Biochemist: The target is FAD assembly factor SdhE from Candidatus Pelagibacteraceae: MNNTDFIKKLIFRSSHRGTKEMDLVLGGYFKKNYNTLSDKELVEFEKLLDFSDKILTDYFVMNKTNANVNGFEIVKKIKNYLEGQ

The starting antibody Fv, with heavy (HC) and light (LC) chains each numbered sequentially, is: VH: EVQLVESGGALVQPGRSLRLSCAASGFTFDDYSMHWVRQAPGKGLEWVSGIRGDGDELGYADSVKGRFTISRDNAKNSLYLQVNSLRAEDTALYYCVKGDPGTLDPGGKFVYGYYWGQGTLVTVSS VL: DIVMTQFPLSLPVTPGEPASISCRSSQSVVDDNDFIMLDWYLQKPGQSPQLLIYLASDRASGVPDRFSGSGSGTDFTLKISRVEAEDVGVYYCMQSLDGLTFGQGTRLEIK

Structural biologist: All structures and binding effects here are computed, not measured.

Biochemist: The first candidate changes HC Leu104 to Thr, LC Asn33 to Asp and LC Met37 to Phe. Leu104 rests on target Asp5, Phe6 and Lys9, Asn33 contacts target Ile11 and Ser15, and Met37 meets target Phe12. Better or worse binder?

Structural biologist: Far worse, by prediction, with no reliable placement on the target. Shortening Leu104 may cost nonpolar contact, but any of the three could be responsible.

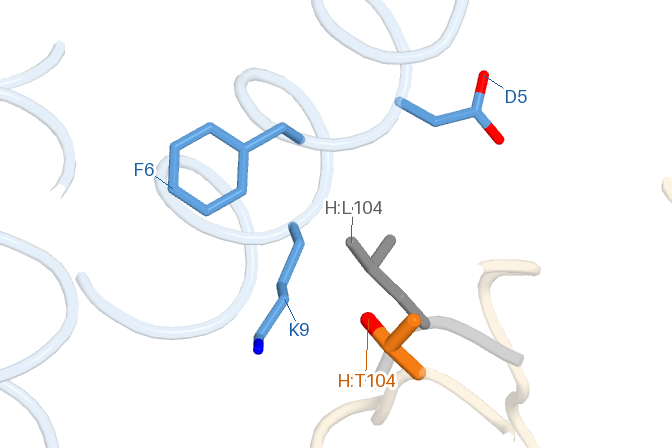
HC Leu104 to Thr near target Asp5, Phe6 and Lys9, with old side chains gray, new ones orange and target residues blue. These views use one predicted model apiece and draw its polar contacts as dashes; the text goes by what most predictions agree on, which may be fewer bonds.

Biochemist: Should I prioritize HC Asp54 to Gly, Glu57 to Ile and Gly102 to Gln? Asp54 touches target Thr19, Glu57 pairs with target Lys20, and Gly102 grazes target Phe12 and Arg13.

Structural biologist: No, predicted binding falls steeply, and the pose is uncertain. Removing two acids beside a basic loop plausibly contributes.

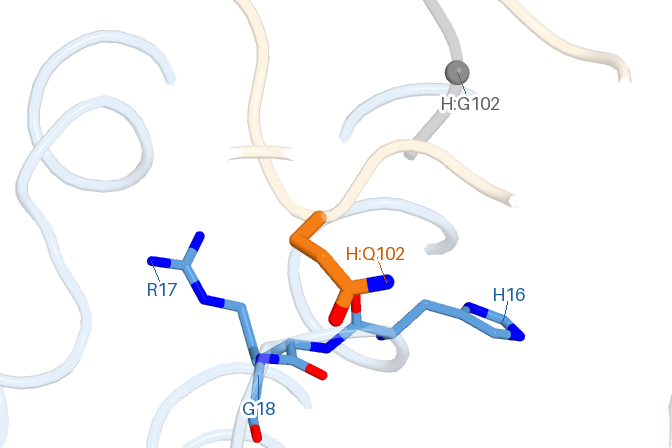
HC Gly102 to Gln with target His16, Arg17 and Gly18.

Biochemist: How do HC Asp56 to Ser, Gly108 to Thr and Phe110 to Tyr stack up against the baseline? The first two are peripheral, while Phe110 lies against target Asp5, Lys8, Lys9 and Phe12.

Structural biologist: Behind it in the model. The binder shifts, Tyr110 meets target Arg13 instead, and HC Arg52 loses its packing on target Gly18 and Thr19. The added hydroxyl may not fit the original site.

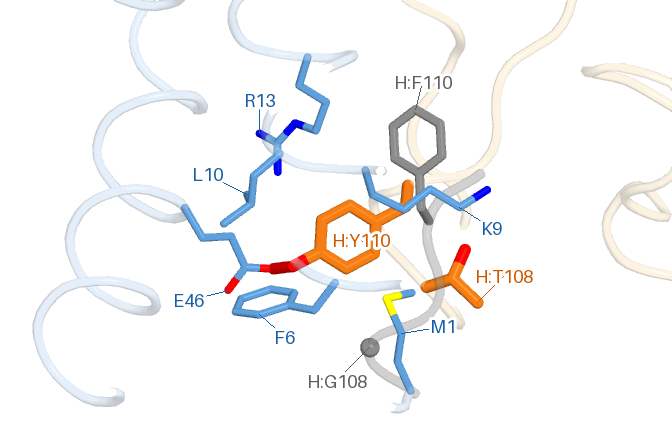
HC Phe110 to Tyr and Gly108 to Thr with target Phe6, Lys9 and Arg13.

Biochemist: Where do HC Tyr32 to Ile, Gly99 to Leu and Thr103 to Ser land? Only Thr103 reaches the target, brushing Lys9.

Structural biologist: Above the baseline, as predicted, so all three carry forward. Leu99 covers target His16, and HC Asp54 gains a backbone hydrogen bond to target Gly18, although two salt bridges disappear. Leucine probably fills space that glycine leaves empty, but it isn't tested alone.

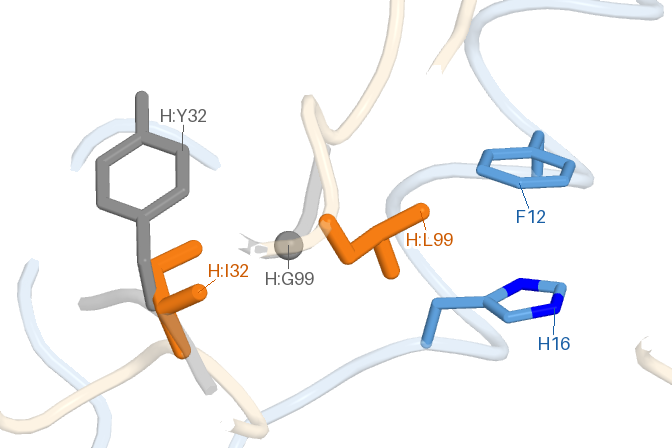
HC Gly99 to Leu and Tyr32 to Ile with target Phe12 and His16.

Biochemist: How does affinity compare with HC Gly102 to Asn, HC Gly108 to Arg and LC Asp32 to Glu? The glycines skim the target at Arg13 and at Asn2 and Asp5, respectively; Asp32 makes a backbone hydrogen bond with target Lys31.

Structural biologist: Predicted affinity falls far short. Asn102 bonds to target Arg13, Arg108 reaches target Phe6 and Asp39, and Glu32 keeps the bond. Yet HC Leu104 and Phe110 lose packing on target Asp5, suggesting that replacing the glycines disturbs their loop.

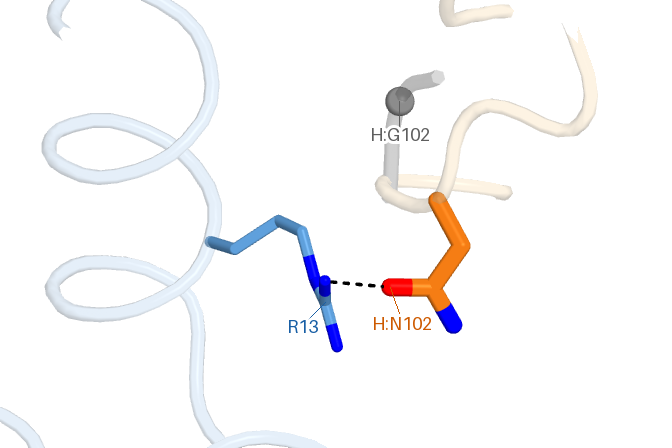
HC Gly102 to Asn beside target Arg13.

Biochemist: What is the effect of HC Asp56 to Ser, Leu104 to Gly and Tyr112 to Phe? Asp56 now pairs with target Lys20, Leu104 covers target Asp5, Phe6 and Lys9, and Tyr112 touches target Phe12.

Structural biologist: Negative, strongly so in the prediction, with no dependable pose. Deleting the leucine side chain is a likely cause, since glycine cannot replace its packing.

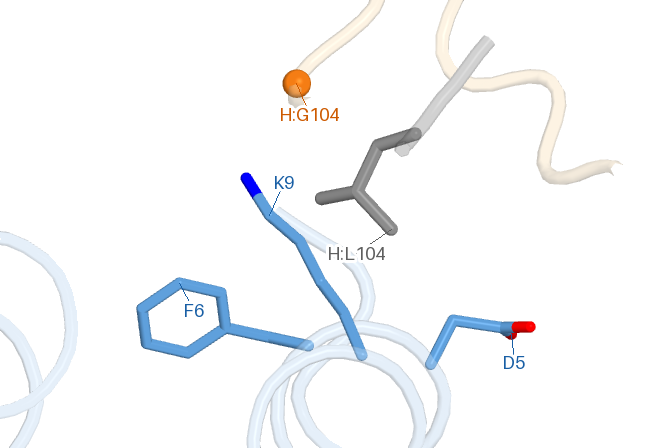
HC Leu104 to Gly near target Asp5, Phe6 and Lys9.

Biochemist: Do HC Arg52 to Tyr, HC Lys109 to Tyr and LC Asp32 to Glu make a better or worse binder? Arg52 bonds to the target backbone at Arg17 and Thr19 and pairs with target Asp23. Lys109 grazes target Asp5, and Asp32 bonds to target Lys31.

Structural biologist: A much worse one is predicted, without a convincing pose. Tyrosine lacks arginine's charge and multiple hydrogen bond donors, which may explain it.

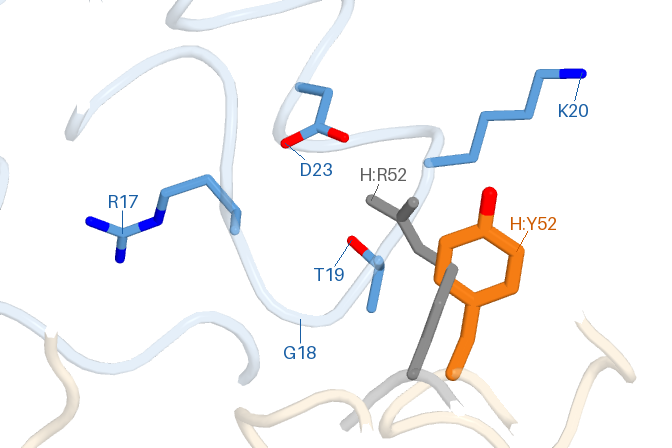
HC Arg52 to Tyr with target Arg17, Thr19 and Asp23.

Biochemist: Are HC Gly53 to Ser, Asp54 to Ala and Leu104 to Ile worth prioritizing? Gly53 and Asp54 bond backbone to backbone with target Gly18, and Leu104 still spans target Asp5, Phe6 and Lys9.

Structural biologist: No, expected binding drops. Ser53 adds a hydrogen bond to target Gly18, but Ala54 loses its own, and Ile104 misses target Phe6. Those losses may outweigh the gain.

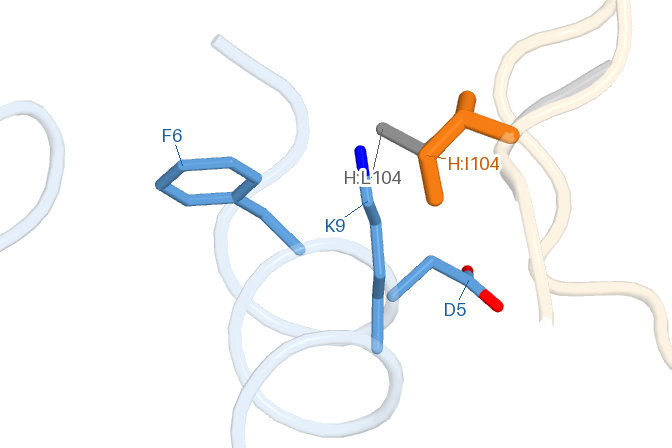
HC Leu104 to Ile with target Asp5, Phe6 and Lys9.

Biochemist: How do LC Asp31 to Val and Met37 to Tyr stack up? Both now only brush target His16, and Met37 also skims target Phe12.

Structural biologist: Ahead in the predictions, giving a new baseline. Tyr37 packs against target His16, Val31 makes no lasting contact, and LC Asp32 gains a salt bridge with target Lys31. A broad ring probably covers the histidine better than methionine does.

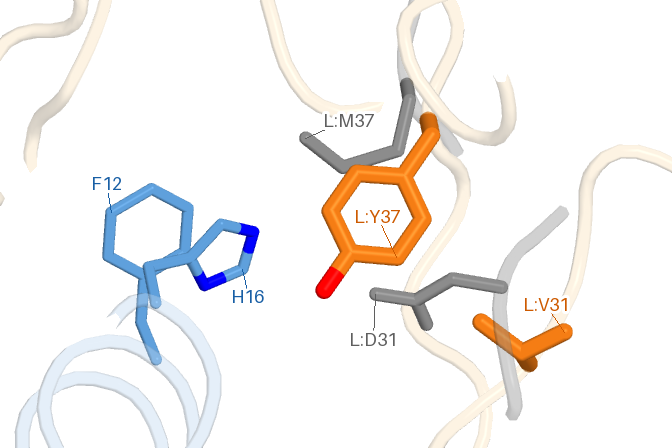
LC Met37 to Tyr and Asp31 to Val with target Phe12 and His16.

Biochemist: Where do HC Asp31 to His and Phe110 to Ile land? This Asp31 bonds through its backbone to target Gly18 but sits near the like-charged target Asp53. Phe110 retains its site beside target Lys8, Lys9 and Phe12.

Structural biologist: Far below the baseline as modelled, with no trustworthy pose. Any relief of repulsion is apparently insufficient, and isoleucine may be unable to replace the flat ring.

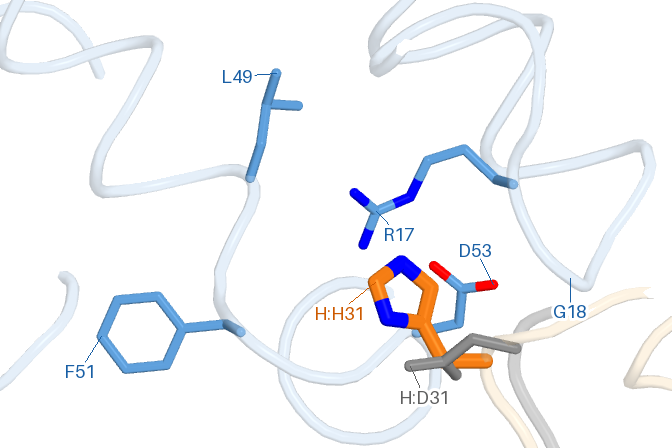
HC Asp31 to His with target Arg17, Gly18 and Asp53.

Biochemist: How does affinity compare with HC Leu104 to Ile and LC Tyr37 back to Met? Leu104 contacts target Asp5, Phe6 and Lys9; Tyr37 covers target His16.

Structural biologist: It falls short in the computation. Ile104 again misses target Phe6, Met37 only grazes target His16, and LC Asp32 loses its salt bridge. That fits tyrosine being useful, though both substitutions could contribute.

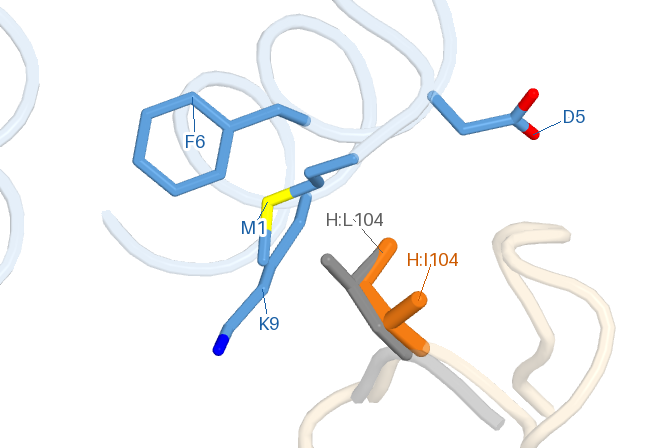
HC Leu104 to Ile with target Met1, Asp5, Phe6 and Lys9.

Biochemist: What is the effect of HC Gly53 to Lys and Pro101 to Thr? Gly53 bonds to the backbone of target Gly18, and Pro101 lightly touches target Phe12 and Arg13.

Structural biologist: Sharply negative, by prediction. Thr101 rests on target Arg13 and HC Ile32 gains contacts, but Lys53 loses the backbone bond and HC Leu99 leaves target His16. Glycine and proline may be holding these loops in shape.

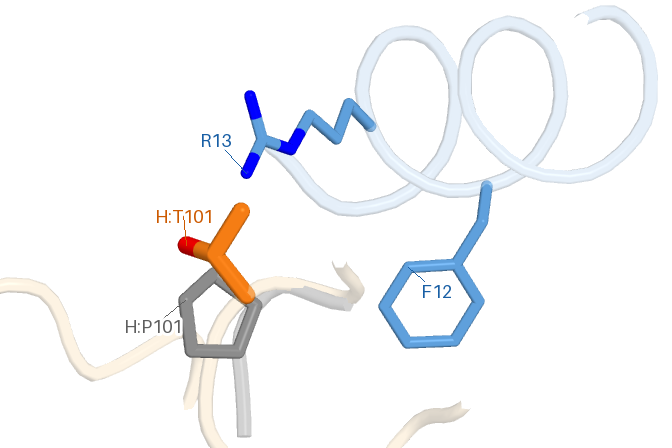
HC Pro101 to Thr beside target Phe12 and Arg13.

Biochemist: Better or worse with HC Arg52 to Trp and LC Phe35 to Trp? Arg52 engages target Arg17, Lys20 and Asp23, while Phe35 sits against target Lys8, Ile11 and Phe12.

Structural biologist: Predicted to be far worse, with the placement unresolved. Once again an aromatic replacement for Arg52 cannot supply its salt bridge, and Trp35 may be too bulky.

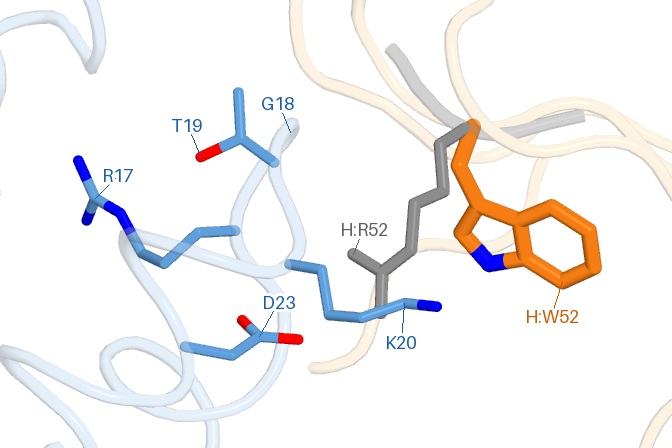
HC Arg52 to Trp with target Arg17, Lys20 and Asp23.

Biochemist: Should I prioritize HC Asp56 to Ser, LC Asp32 to Pro and LC Phe35 to Leu? Asp56 now just brushes target Lys20, Asp32 pairs with target Lys31, and Phe35 meets target Lys8, Ile11 and Phe12.

Structural biologist: Yes, predicted binding rises, and this becomes the baseline. Leu35 keeps those contacts, Ser56 and Pro32 make no stable ones, and HC Glu57 regains its salt bridge with target Lys20. The contacts don't single out a cause, but Ser56 is evidently tolerated despite appearing in two poorer candidates.

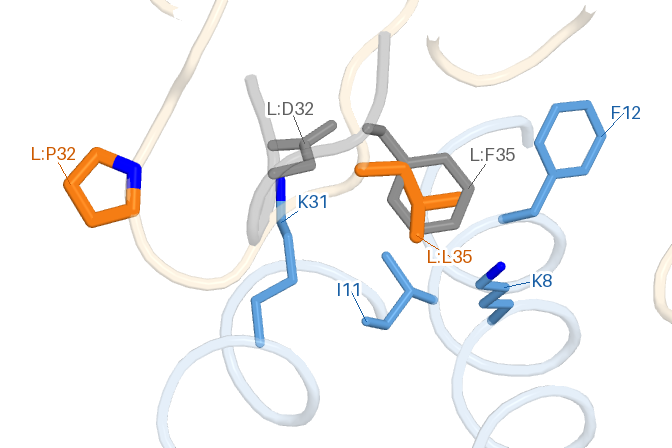
LC Phe35 to Leu and Asp32 to Pro with target Lys8, Ile11, Phe12 and Lys31.

Biochemist: How do HC Asp54 to Lys and Leu104 to Ile stack up? Asp54 lies along target Gly18 and Thr19, and Leu104 now touches target Asp5 and Lys9.

Structural biologist: Behind the baseline in the model. Both keep their contacts and Ile104 adds target Met1, but HC Glu57 loses its salt bridge with target Lys20. A positive charge near that lysine may be unfavorable.

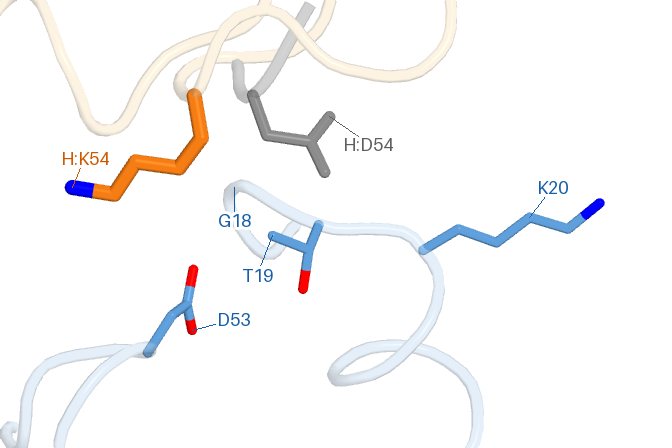
HC Asp54 to Lys with target Gly18, Thr19, Lys20 and Asp53.

Biochemist: Which design is best overall?

Structural biologist: The one carrying HC Ile32, Ser56, Leu99 and Ser103 with LC Val31, Pro32, Leu35 and Tyr37. It is predicted to bind far better than the start, with a confidently modelled interface: VH: EVQLVESGGALVQPGRSLRLSCAASGFTFDDISMHWVRQAPGKGLEWVSGIRGDGSELGYADSVKGRFTISRDNAKNSLYLQVNSLRAEDTALYYCVKLDPGSLDPGGKFVYGYYWGQGTLVTVSS VL: DIVMTQFPLSLPVTPGEPASISCRSSQSVVVPNDLIYLDWYLQKPGQSPQLLIYLASDRASGVPDRFSGSGSGTDFTLKISRVEAEDVGVYYCMQSLDGLTFGQGTRLEIK

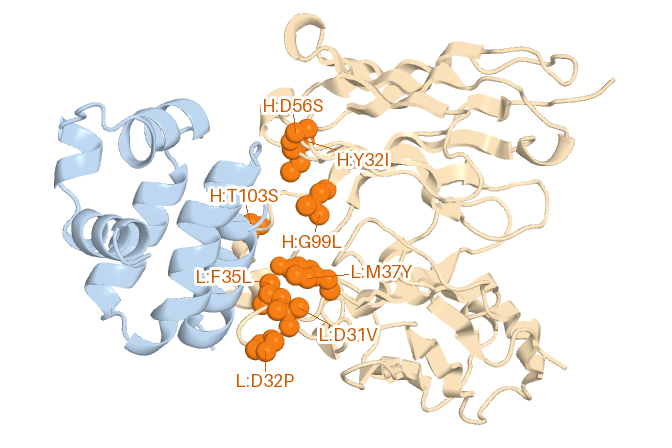
The final complex, with the target pale blue, the binder pale orange and side chains differing from the start as orange spheres.

Biochemist: What does this target want from a binder?

Structural biologist: The predictions favor nonpolar and aromatic cover around target Phe12 and His16, from HC Leu99, Phe110 and Tyr112 and LC Leu35 and Tyr37, with HC Leu104 against target Asp5 and Lys9. At the target's Arg17 to Thr19 loop, they favor HC Arg52 bonding to the backbone and reaching target Asp23, with HC Asp54 alongside Gly18. Acids answer the target's lysines: HC Glu57 for Lys20, LC Asp34 for Lys31 and LC Asp58 for Lys8.

They disfavor candidates with aromatics at HC 52 or replacements for HC Gly53, Asp54, Pro101, Gly102, Leu104, Gly108 or Phe110. Since substitutions always come in groups, those individual preferences remain inferences.